Designing an antibody against a ribonuclease P protein

How can one binder suit both exposed hydrophobic side chains and the lysines around them? That is the problem posed by this site on the ribonuclease P protein component from unclassified Rickettsiales. Covering nonpolar surface is generally favorable, but taking water away from a charge has a cost.

The target sequence: MSLNKIKKNSDYALVFKHGKYLNLESFTIQYYNKTSTNLHKSTRFGIIASRKVGNSIKRNLAKRRIRALIVSLQSLFQNGYDYILIAKKKVIDMKFDCLSLELSNGLKKIKLIEK

The starting antibody Fv: VH: DVQLQESGPSLVKPSQTLSLTCSVTGDEIIRYFMSWIRKFPGNRLEYMGYVVYNGYTSYNPSLKSRISITRDTSKNQYYLDLNSVTTEDTATYYCANMQNGYWGQGTLVTVSA VL: DIVLTQSPATLSVTPGNSVSLSCRASQSVGNRLHWYQQKSHESPRLLIKFVSERASGIPSRFSGSGSGTDFTLSINSVETEDFGMYFCQQDYLELDTFGGGTKLEIK

Co-folded model of the target and the binder:
């Protein structure tokens, strides 16, 4: 299963400039509600793993684990949003079930903030 | 804690390039987006432009021929270059992550012969 | 460009009284209208985001309202620390713009 990705650099800019964030222990969630705009309203995803996560092997592992988390929790992501998940070092060290619980709780918090 | 700090010369001669640095410490989140804003004498604020972590930039059209905003993510620094300055570019310059309410302290740049 | 017109330019008030500051946009900005405070020799301080959401650490005496093109910042029971400049700002379009400011001063 493939993710609907944020493709344009200018669309990444909108998420960072106009969106909100939630800072967690294993990742940061940037999110932008497109439903109040003239933009395409499908939910899309971006994944960032910086050099703070480690070398290229570790960064690729972090991205792979985050893709799996998004797929497994897809129903908790709100329609009409762009999300960028930014990996921290714990993404590669934590058990997947712990990451899943952390992300699901974070997404529920965002839903409360955005209502 | 997040801290933004502008640095650079306080006096620049007309026709030269004004070059400023914004240094960032603290939370990783603000390193993905940075804006430059200036305040003229008389309290008028002007949004100059921004840069995103991936290098994407957007500039105020009134400055587009003279402005460059860049970054060095390894140093957590952002840069403003404004070419061909005149006395009308005298202002206090700020870097800011406005989405999150973080502003530097500002640096006054005077353009004078 | 979206022009933000703030009124009045100067507002004199006795501490303890309440005031309202106006910001009018030249076109609709939806809910993307934000308010800043700036005291002398300080950086702008974010007060209100998205019309009515107080930023972290902002006292409850500050509130915002409005929609579309007409927006209001209200300060209930002004305190001496509240004197200074107030700016509205929009980020609805690619280019952010600011209002000309309202100076809040002691009467």
């Amino acid at each position: 299963m493939s993710l609907n990705k944020i493709k344009k650099n200018s669309d990444y800019a909108l998420v960072f400039k106009h969106g909100k964030y939630l800072n967690l222990e294993s990742f940061t969630i940037q999110y932008y509600n497109k439903t109040s705009t003239n933009l395409h309203k499908s939910t899309r995803f971006g994944i960032i793993a910086s050099r703070k996560v480690g070398n290229s092997i570790k960064r690729n592992l972090a991205k792979r684990r985050i893709r799996a988390l998004i797929v497994s929790l897809q129903s908790l992501f709100q329609n009409g949003y762009d999300y960028i998940l930014i990996a921290k070092k714990k993404v590669i060290d934590m058990k997947f079930d712990c990451l899943s619980l952390e992300l699901s709780n974070g997404l529920k918090k965002i839903k409360l903030i955005e209502k | 804690d997040v801290q933004l700090q502008e640095s650079g010369p306080s006096l620049v001669k007309p026709s030269q390039t004004l070059s400023l640095t914004c240094s960032v410490t603290g939370d990783e989140i603000i390193r993905y987006f940075m804006s430059w804003i200036r305040k003229f004498p008389g309290n008028r604020l002007e949004y100059m432009g921004y840069v995103v972590y991936n290098g994407y930039t957007s500039y105020n059209p009134s400055l587009k021929s003279r402005i460059s905003i860049t970054r060095d993510t390894s140093k957590n620094q952002y840069y403003l270059d404004l070419n061909s300055v005149t006395t009308e570019d005298t202002a206090t310059y700020y870097c800011a992550n406005m989405q999150n309410g973080y502003w530097g302290q500002g640096t006054l740049v005077t353009v004078s012969a | 460009d979206i022009v933000l017109t703030q009124s009045p330019a100067t507002l004199s008030v006795t501490p303890g009284n309440s005031v309202s500051l106006s910001c009018r946009a030249s076109q609709s900005v939806g809910n993307r209208l934000h308010w800043y405070q700036q005291k002398s020799h300080e950086s702008p301080r974010l007060l209100i985001k998205f019309v009515s959401e107080r930023a972290s650490g902002i006292p409850s005496r500050f509130s915002g309202s409005g929609s579309g093109t007409d927006f209001t910042l209200s300060i209930n029971s002004v305190e001496t620390e509240d004197f200074g400049m107030y700016f509205c700002q929009q980020d609805y379009l690619e280019l952010d713009t600011f209002g000309g400011g309202t100076k809040l001063e002691i009467k």

All structures here are computed, and each outcome is judged from those models rather than measured. Numbering is sequential along each chain. Antibody residues are marked heavy or light, and all others belong to the target. Each round edits the running best, initially the starting design.

1. What follows from N to S at heavy position 54 and Y to N at heavy position 56? Prediction: the modelled interface deteriorates. In CDR-H2, heavy N54 hydrogen-bonds to N9, while heavy Y56 lies against N9, S10 and A13. Shorter side chains may cover this helix less well, but the variant cannot be placed reliably, and neither edit is tested alone.

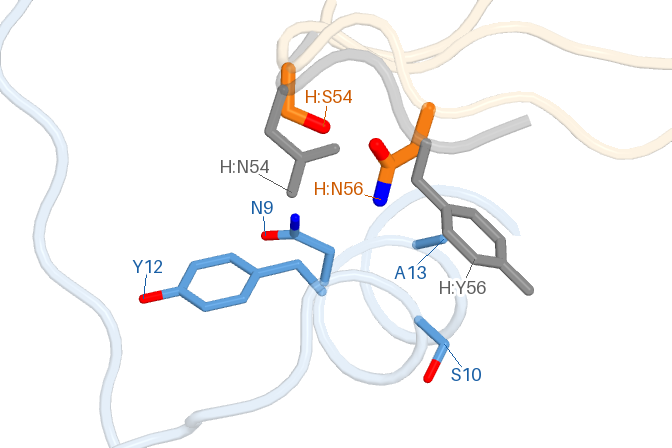
The edits N to S at heavy 54 and Y to N at heavy 56, with old side chains gray, new ones orange and target N9, S10, Y12 and A13 blue. In every panel, a dashed line is a polar contact in that particular model; only those that persist from model to model count as bonds in the text.

2. What about Y to P at heavy position 32 with R to M at light position 32? Prediction: a large predicted loss. Heavy Y32, in CDR-H1, rests on hydrophobic F16, I48 and I86, and light R32, in CDR-L1, hydrogen-bonds to the H18 backbone. Proline may distort its loop, and methionine's side chain cannot donate that bond. The new contacts are uncertain, and either edit could be responsible.

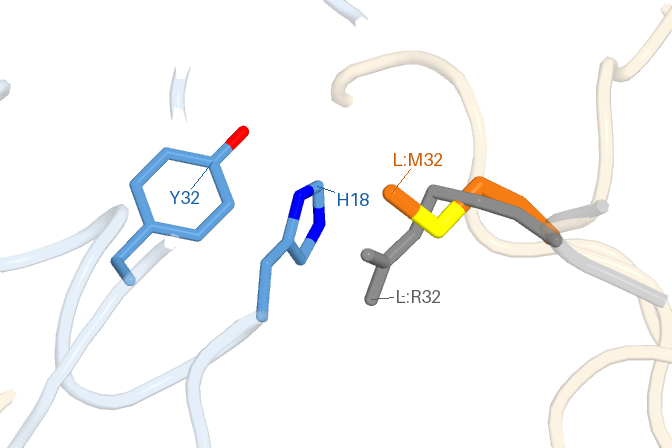
R to M at light 32, overlaid on the earlier design's pose, with target H18 and Y32.

3. How does Y to I at heavy position 53 fare alongside D to Q at light position 91? Prediction: predicted affinity decreases sharply. Heavy Y53 meets F16 and I48, while light D91, in CDR-L3, has a backbone hydrogen bond with H18. Isoleucine may be a poor substitute for a broad ring, though no dependable structure emerges and the edits' effects cannot be separated.

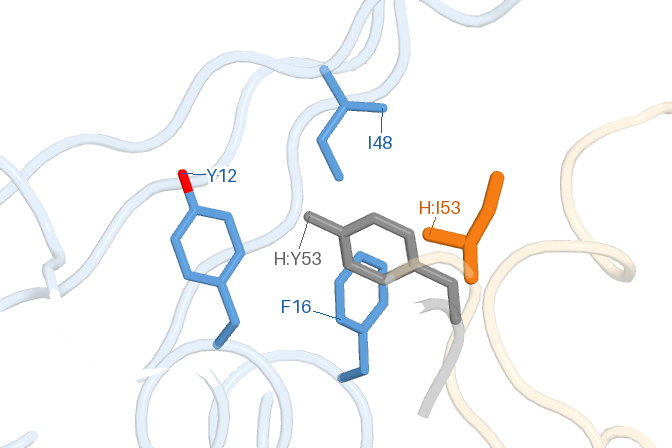
Y to I at heavy 53, beside target Y12, F16 and I48.

4. What does D to E at light position 96 do? Prediction: the edit is predicted to be strongly deleterious. Light D96 forms a salt bridge from CDR-L3 to K17. Glutamate keeps the charge and adds a methylene group, which suggests that reach and geometry matter here, although its own placement is unresolved.

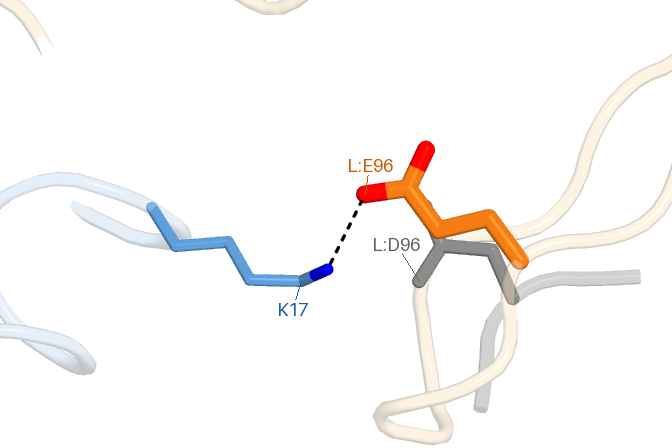
D to E at light 96, with target K17.

5. Where do Y to Q at heavy position 32 and E to T at light position 53 lead? Prediction: the pair is predicted to be neutral, and is not kept. Glutamine retains F16 and I86 but loses I48, while threonine gives up the CDR-L2 salt bridge to K20. Neither the ring nor that bridge appears indispensable, though shifts elsewhere, including heavy V52 reaching F16, may compensate.

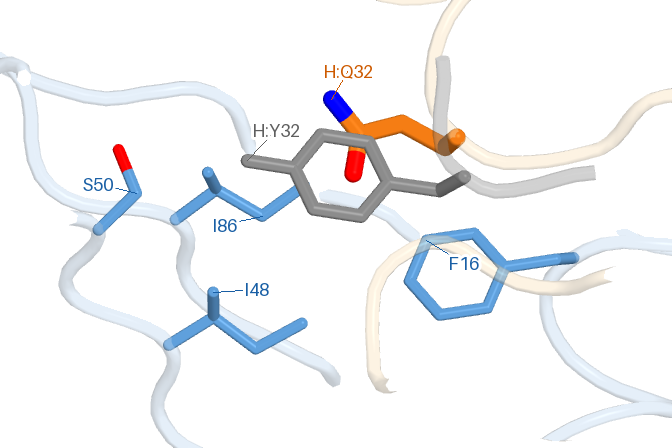
Y to Q at heavy 32, among target F16, I48, S50 and I86.

6. What comes of Y to V at heavy position 50 with Y to D at light position 92? Prediction: a predicted loss. Heavy Y50 leans on A13 and K17, whereas light Y92 only grazes H18. Removing either ring could disturb packing or loop support, but the variant's position is too uncertain to tell.

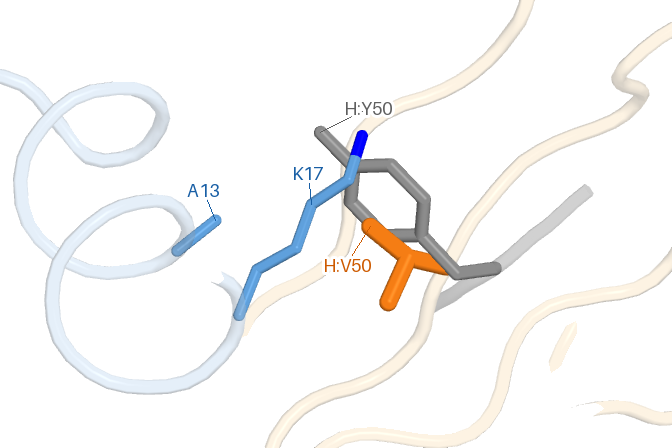
Y to V at heavy 50, near target A13 and K17.

7. And V to I at heavy position 52? Prediction: the modelled interface improves, giving a new running best. Valine in this CDR-H2 position touches A13, and the slightly longer isoleucine also reaches F16. Elsewhere, heavy D27 gains a hydrogen bond to N23 and heavy E28 a salt bridge to K52, while heavy N54 loses its packing against N9. The benefit may come from local fit or from these wider adjustments.

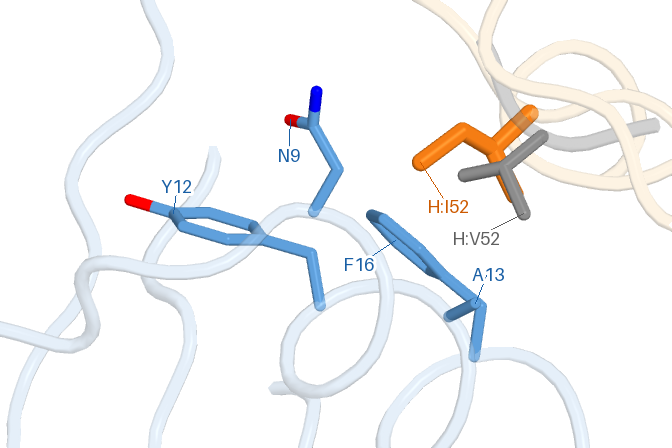
V to I at heavy 52, with target N9, Y12, A13 and F16.

8. What is the effect of Q to K at heavy position 99? Prediction: predicted affinity is about unchanged, so glutamine stays. From CDR-H3, glutamine hydrogen-bonds to the G19 backbone. Lysine keeps that bond, adds others to Q30 and the F16 backbone, and lies along F16 through G19. However, the bonds from heavy D27 to N23 and light R32 to the H18 backbone disappear, perhaps offsetting the additions.

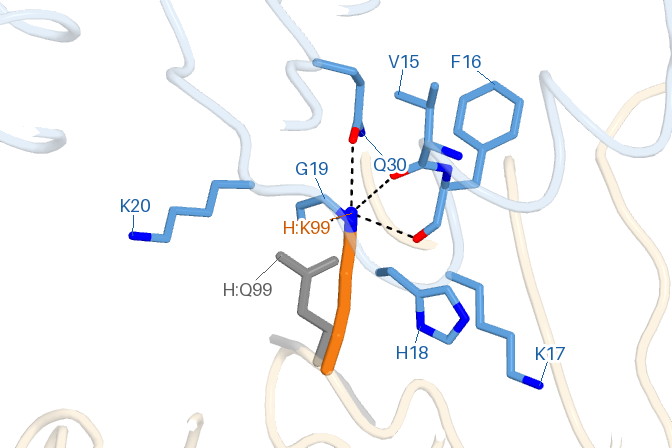
Q to K at heavy 99, with target V15 through K20 and Q30.

9. How about Y to P at heavy position 56 with L to Y at light position 93? Prediction: the modelled interface deteriorates greatly. Heavy Y56 covers N9, S10 and A13, while light L93 only brushes H18. Proline removes the ring and constrains the backbone, a plausible cost, but the new arrangement is unclear and the light edit may contribute.

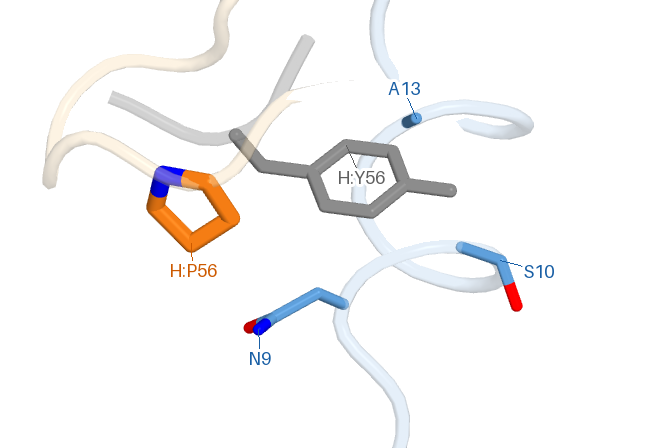
Y to P at heavy 56, beside target N9, S10 and A13.

10. What happens with L to N at light position 93? Prediction: a large predicted gain, and the edit joins the running best. Leucine hardly reaches H18, and asparagine has no lasting contact with the target. Heavy I52 even loses F16, and light E94 its backbone hydrogen bond with K17. The contacts do not explain this result, although a polar residue might suit the CDR-L3 loop better.

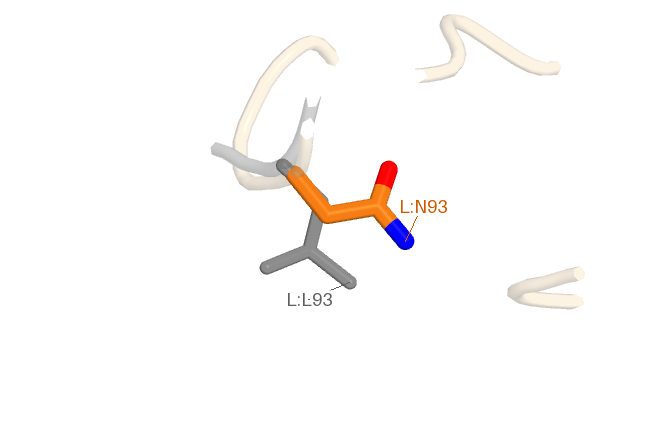
L to N at light 93, with no target residue near enough to draw.

11. What do D to I at light position 91 and D to L at light position 96 bring? Prediction: predicted affinity decreases steeply. Light I91 preserves the packing and backbone hydrogen bond with H18. Light L96 touches K17 and H18 but cannot form the salt bridge to K17, and light R32 lets go of H18. The missing bridge is a likely cause, given round 4, though this pair does not isolate it.

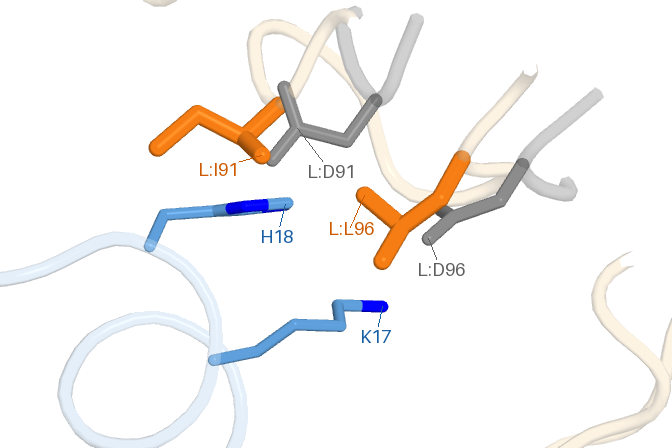
D to I at light 91 and D to L at light 96, with target K17 and H18.

12. With light N93 in place, how does Q to K at heavy position 99 fare? Prediction: it is predicted to be deleterious. Glutamine touches H18 and bonds to the G19 backbone. Lysine bonds to Q30 and the backbones of V15, F16 and G19, and packs more widely. These additions may not repay the cost of partly burying a positive charge against a basic target.

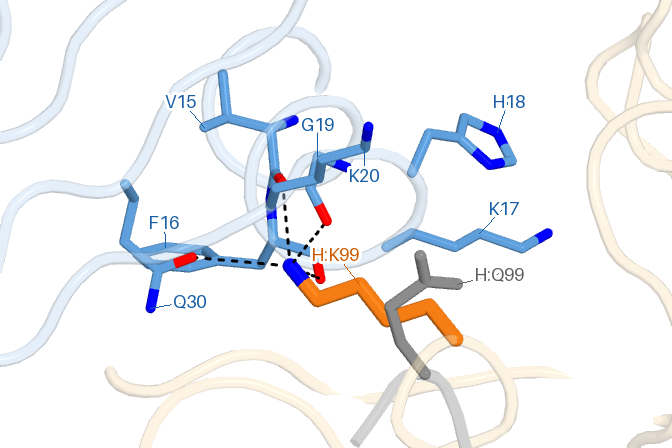
Q to K at heavy 99, near target V15 through K20 and Q30.

13. What results from R to G at heavy position 31 with E to L at light position 94? Prediction: predicted affinity increases, and both edits are carried forward. Heavy R31 holds a positive charge near K52, whereas glycine makes no stable target contact. Light E94 scarcely meets K17, but leucine settles against S10, A13, L14 and K17, with a backbone hydrogen bond to K17. Heavy D27 also gains a bond to Y21, and heavy I29 reaches F16. Relief of repulsion, better helix coverage or both could account for the outcome.

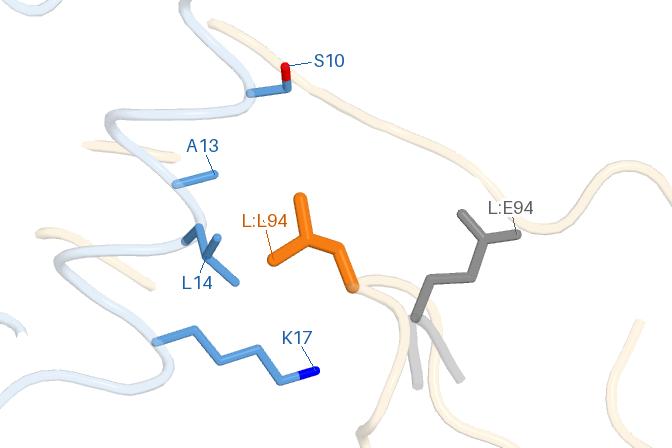
E to L at light 94, with target S10, A13, L14 and K17.

14. What does I to L at heavy position 52 change? Prediction: the modelled interface holds roughly level, and isoleucine remains. Isoleucine now touches only A13, while its isomer reaches N9, Y12, A13 and F16. Meanwhile, heavy Q99 loses its bond to the G19 backbone, which may cancel any benefit of the broader packing.

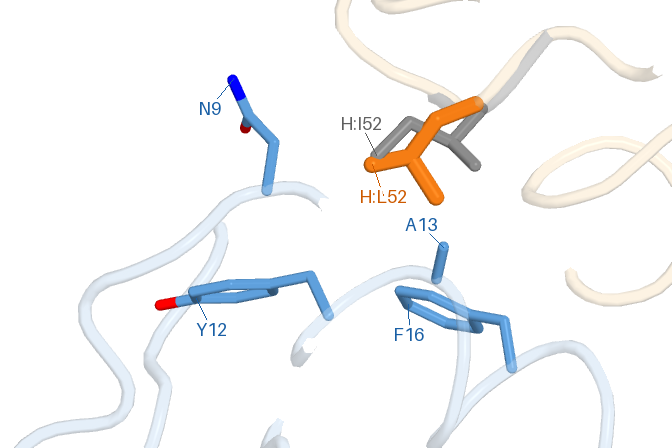
I to L at heavy 52, among target N9, Y12, A13 and F16.

15. In the presence of heavy G31 and light L94, what does Q to K at heavy position 99 do? Prediction: a predicted loss. Glutamine bonds to the H18 and G19 backbones, and lysine to those of F16 and G19. Heavy D27 loses its bond to Y21, and heavy I29 its contact with F16. Lysine helps in none of the backgrounds tried, which suggests that accommodating it costs at least as much as it returns.

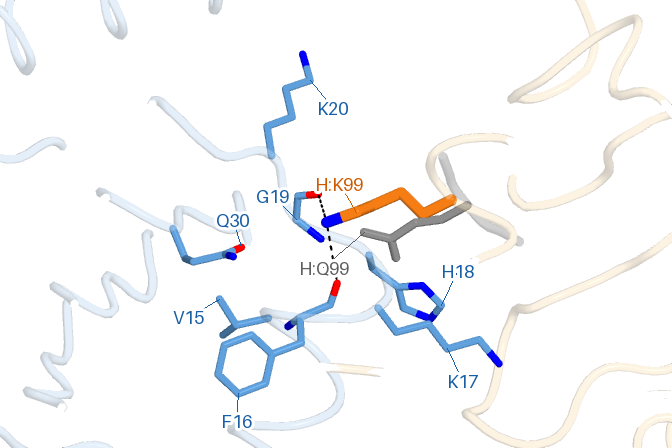
Q to K at heavy 99, alongside target V15 through K20 and Q30.

The overall best is the design from round 13, a large predicted gain over the start, with a confidently modelled interface. It carries R to G at heavy 31, V to I at heavy 52, L to N at light 93 and E to L at light 94.

Its sequence: VH: DVQLQESGPSLVKPSQTLSLTCSVTGDEIIGYFMSWIRKFPGNRLEYMGYVIYNGYTSYNPSLKSRISITRDTSKNQYYLDLNSVTTEDTATYYCANMQNGYWGQGTLVTVSA VL: DIVLTQSPATLSVTPGNSVSLSCRASQSVGNRLHWYQQKSHESPRLLIKFVSERASGIPSRFSGSGSGTDFTLSINSVETEDFGMYFCQQDYNLLDTFGGGTKLEIK

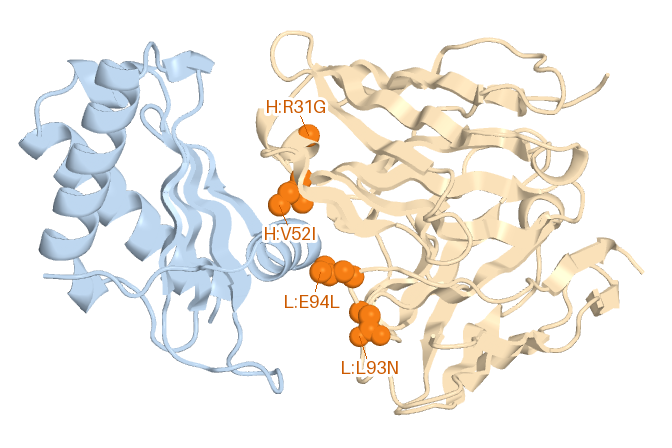
The whole final complex, with the target pale blue, the antibody pale orange and side chains that differ from the start as orange spheres.

What, then, does this target want? The predictions favor nonpolar coverage with well-placed polar partners beside it. Heavy I29, Y32, F33 and Y53 surround F16, although glutamine at heavy 32 is tolerated in one pairing. Along the helix around A13, the favored design has tyrosines at heavy 50 and 56, isoleucine or leucine at heavy 52, and leucine at light 94. Aspartate at light 96, paired with K17, is the clearest polar preference, while light R32, light D91 and an uncharged heavy Q99 supply hydrogen bonds around H18 and G19. The predictions also favor asparagine at light 93, despite its lack of steady contact, and glycine at heavy 31 in combination with light L94.

They argue against lengthening light D96 or adding lysine at heavy 99. From paired edits only, they also caution against proline at heavy 32 or 56, loss of the CDR-H2 rings, an uncharged light 96 and positive charge beside K52. Extra contacts alone do not ensure higher predicted affinity.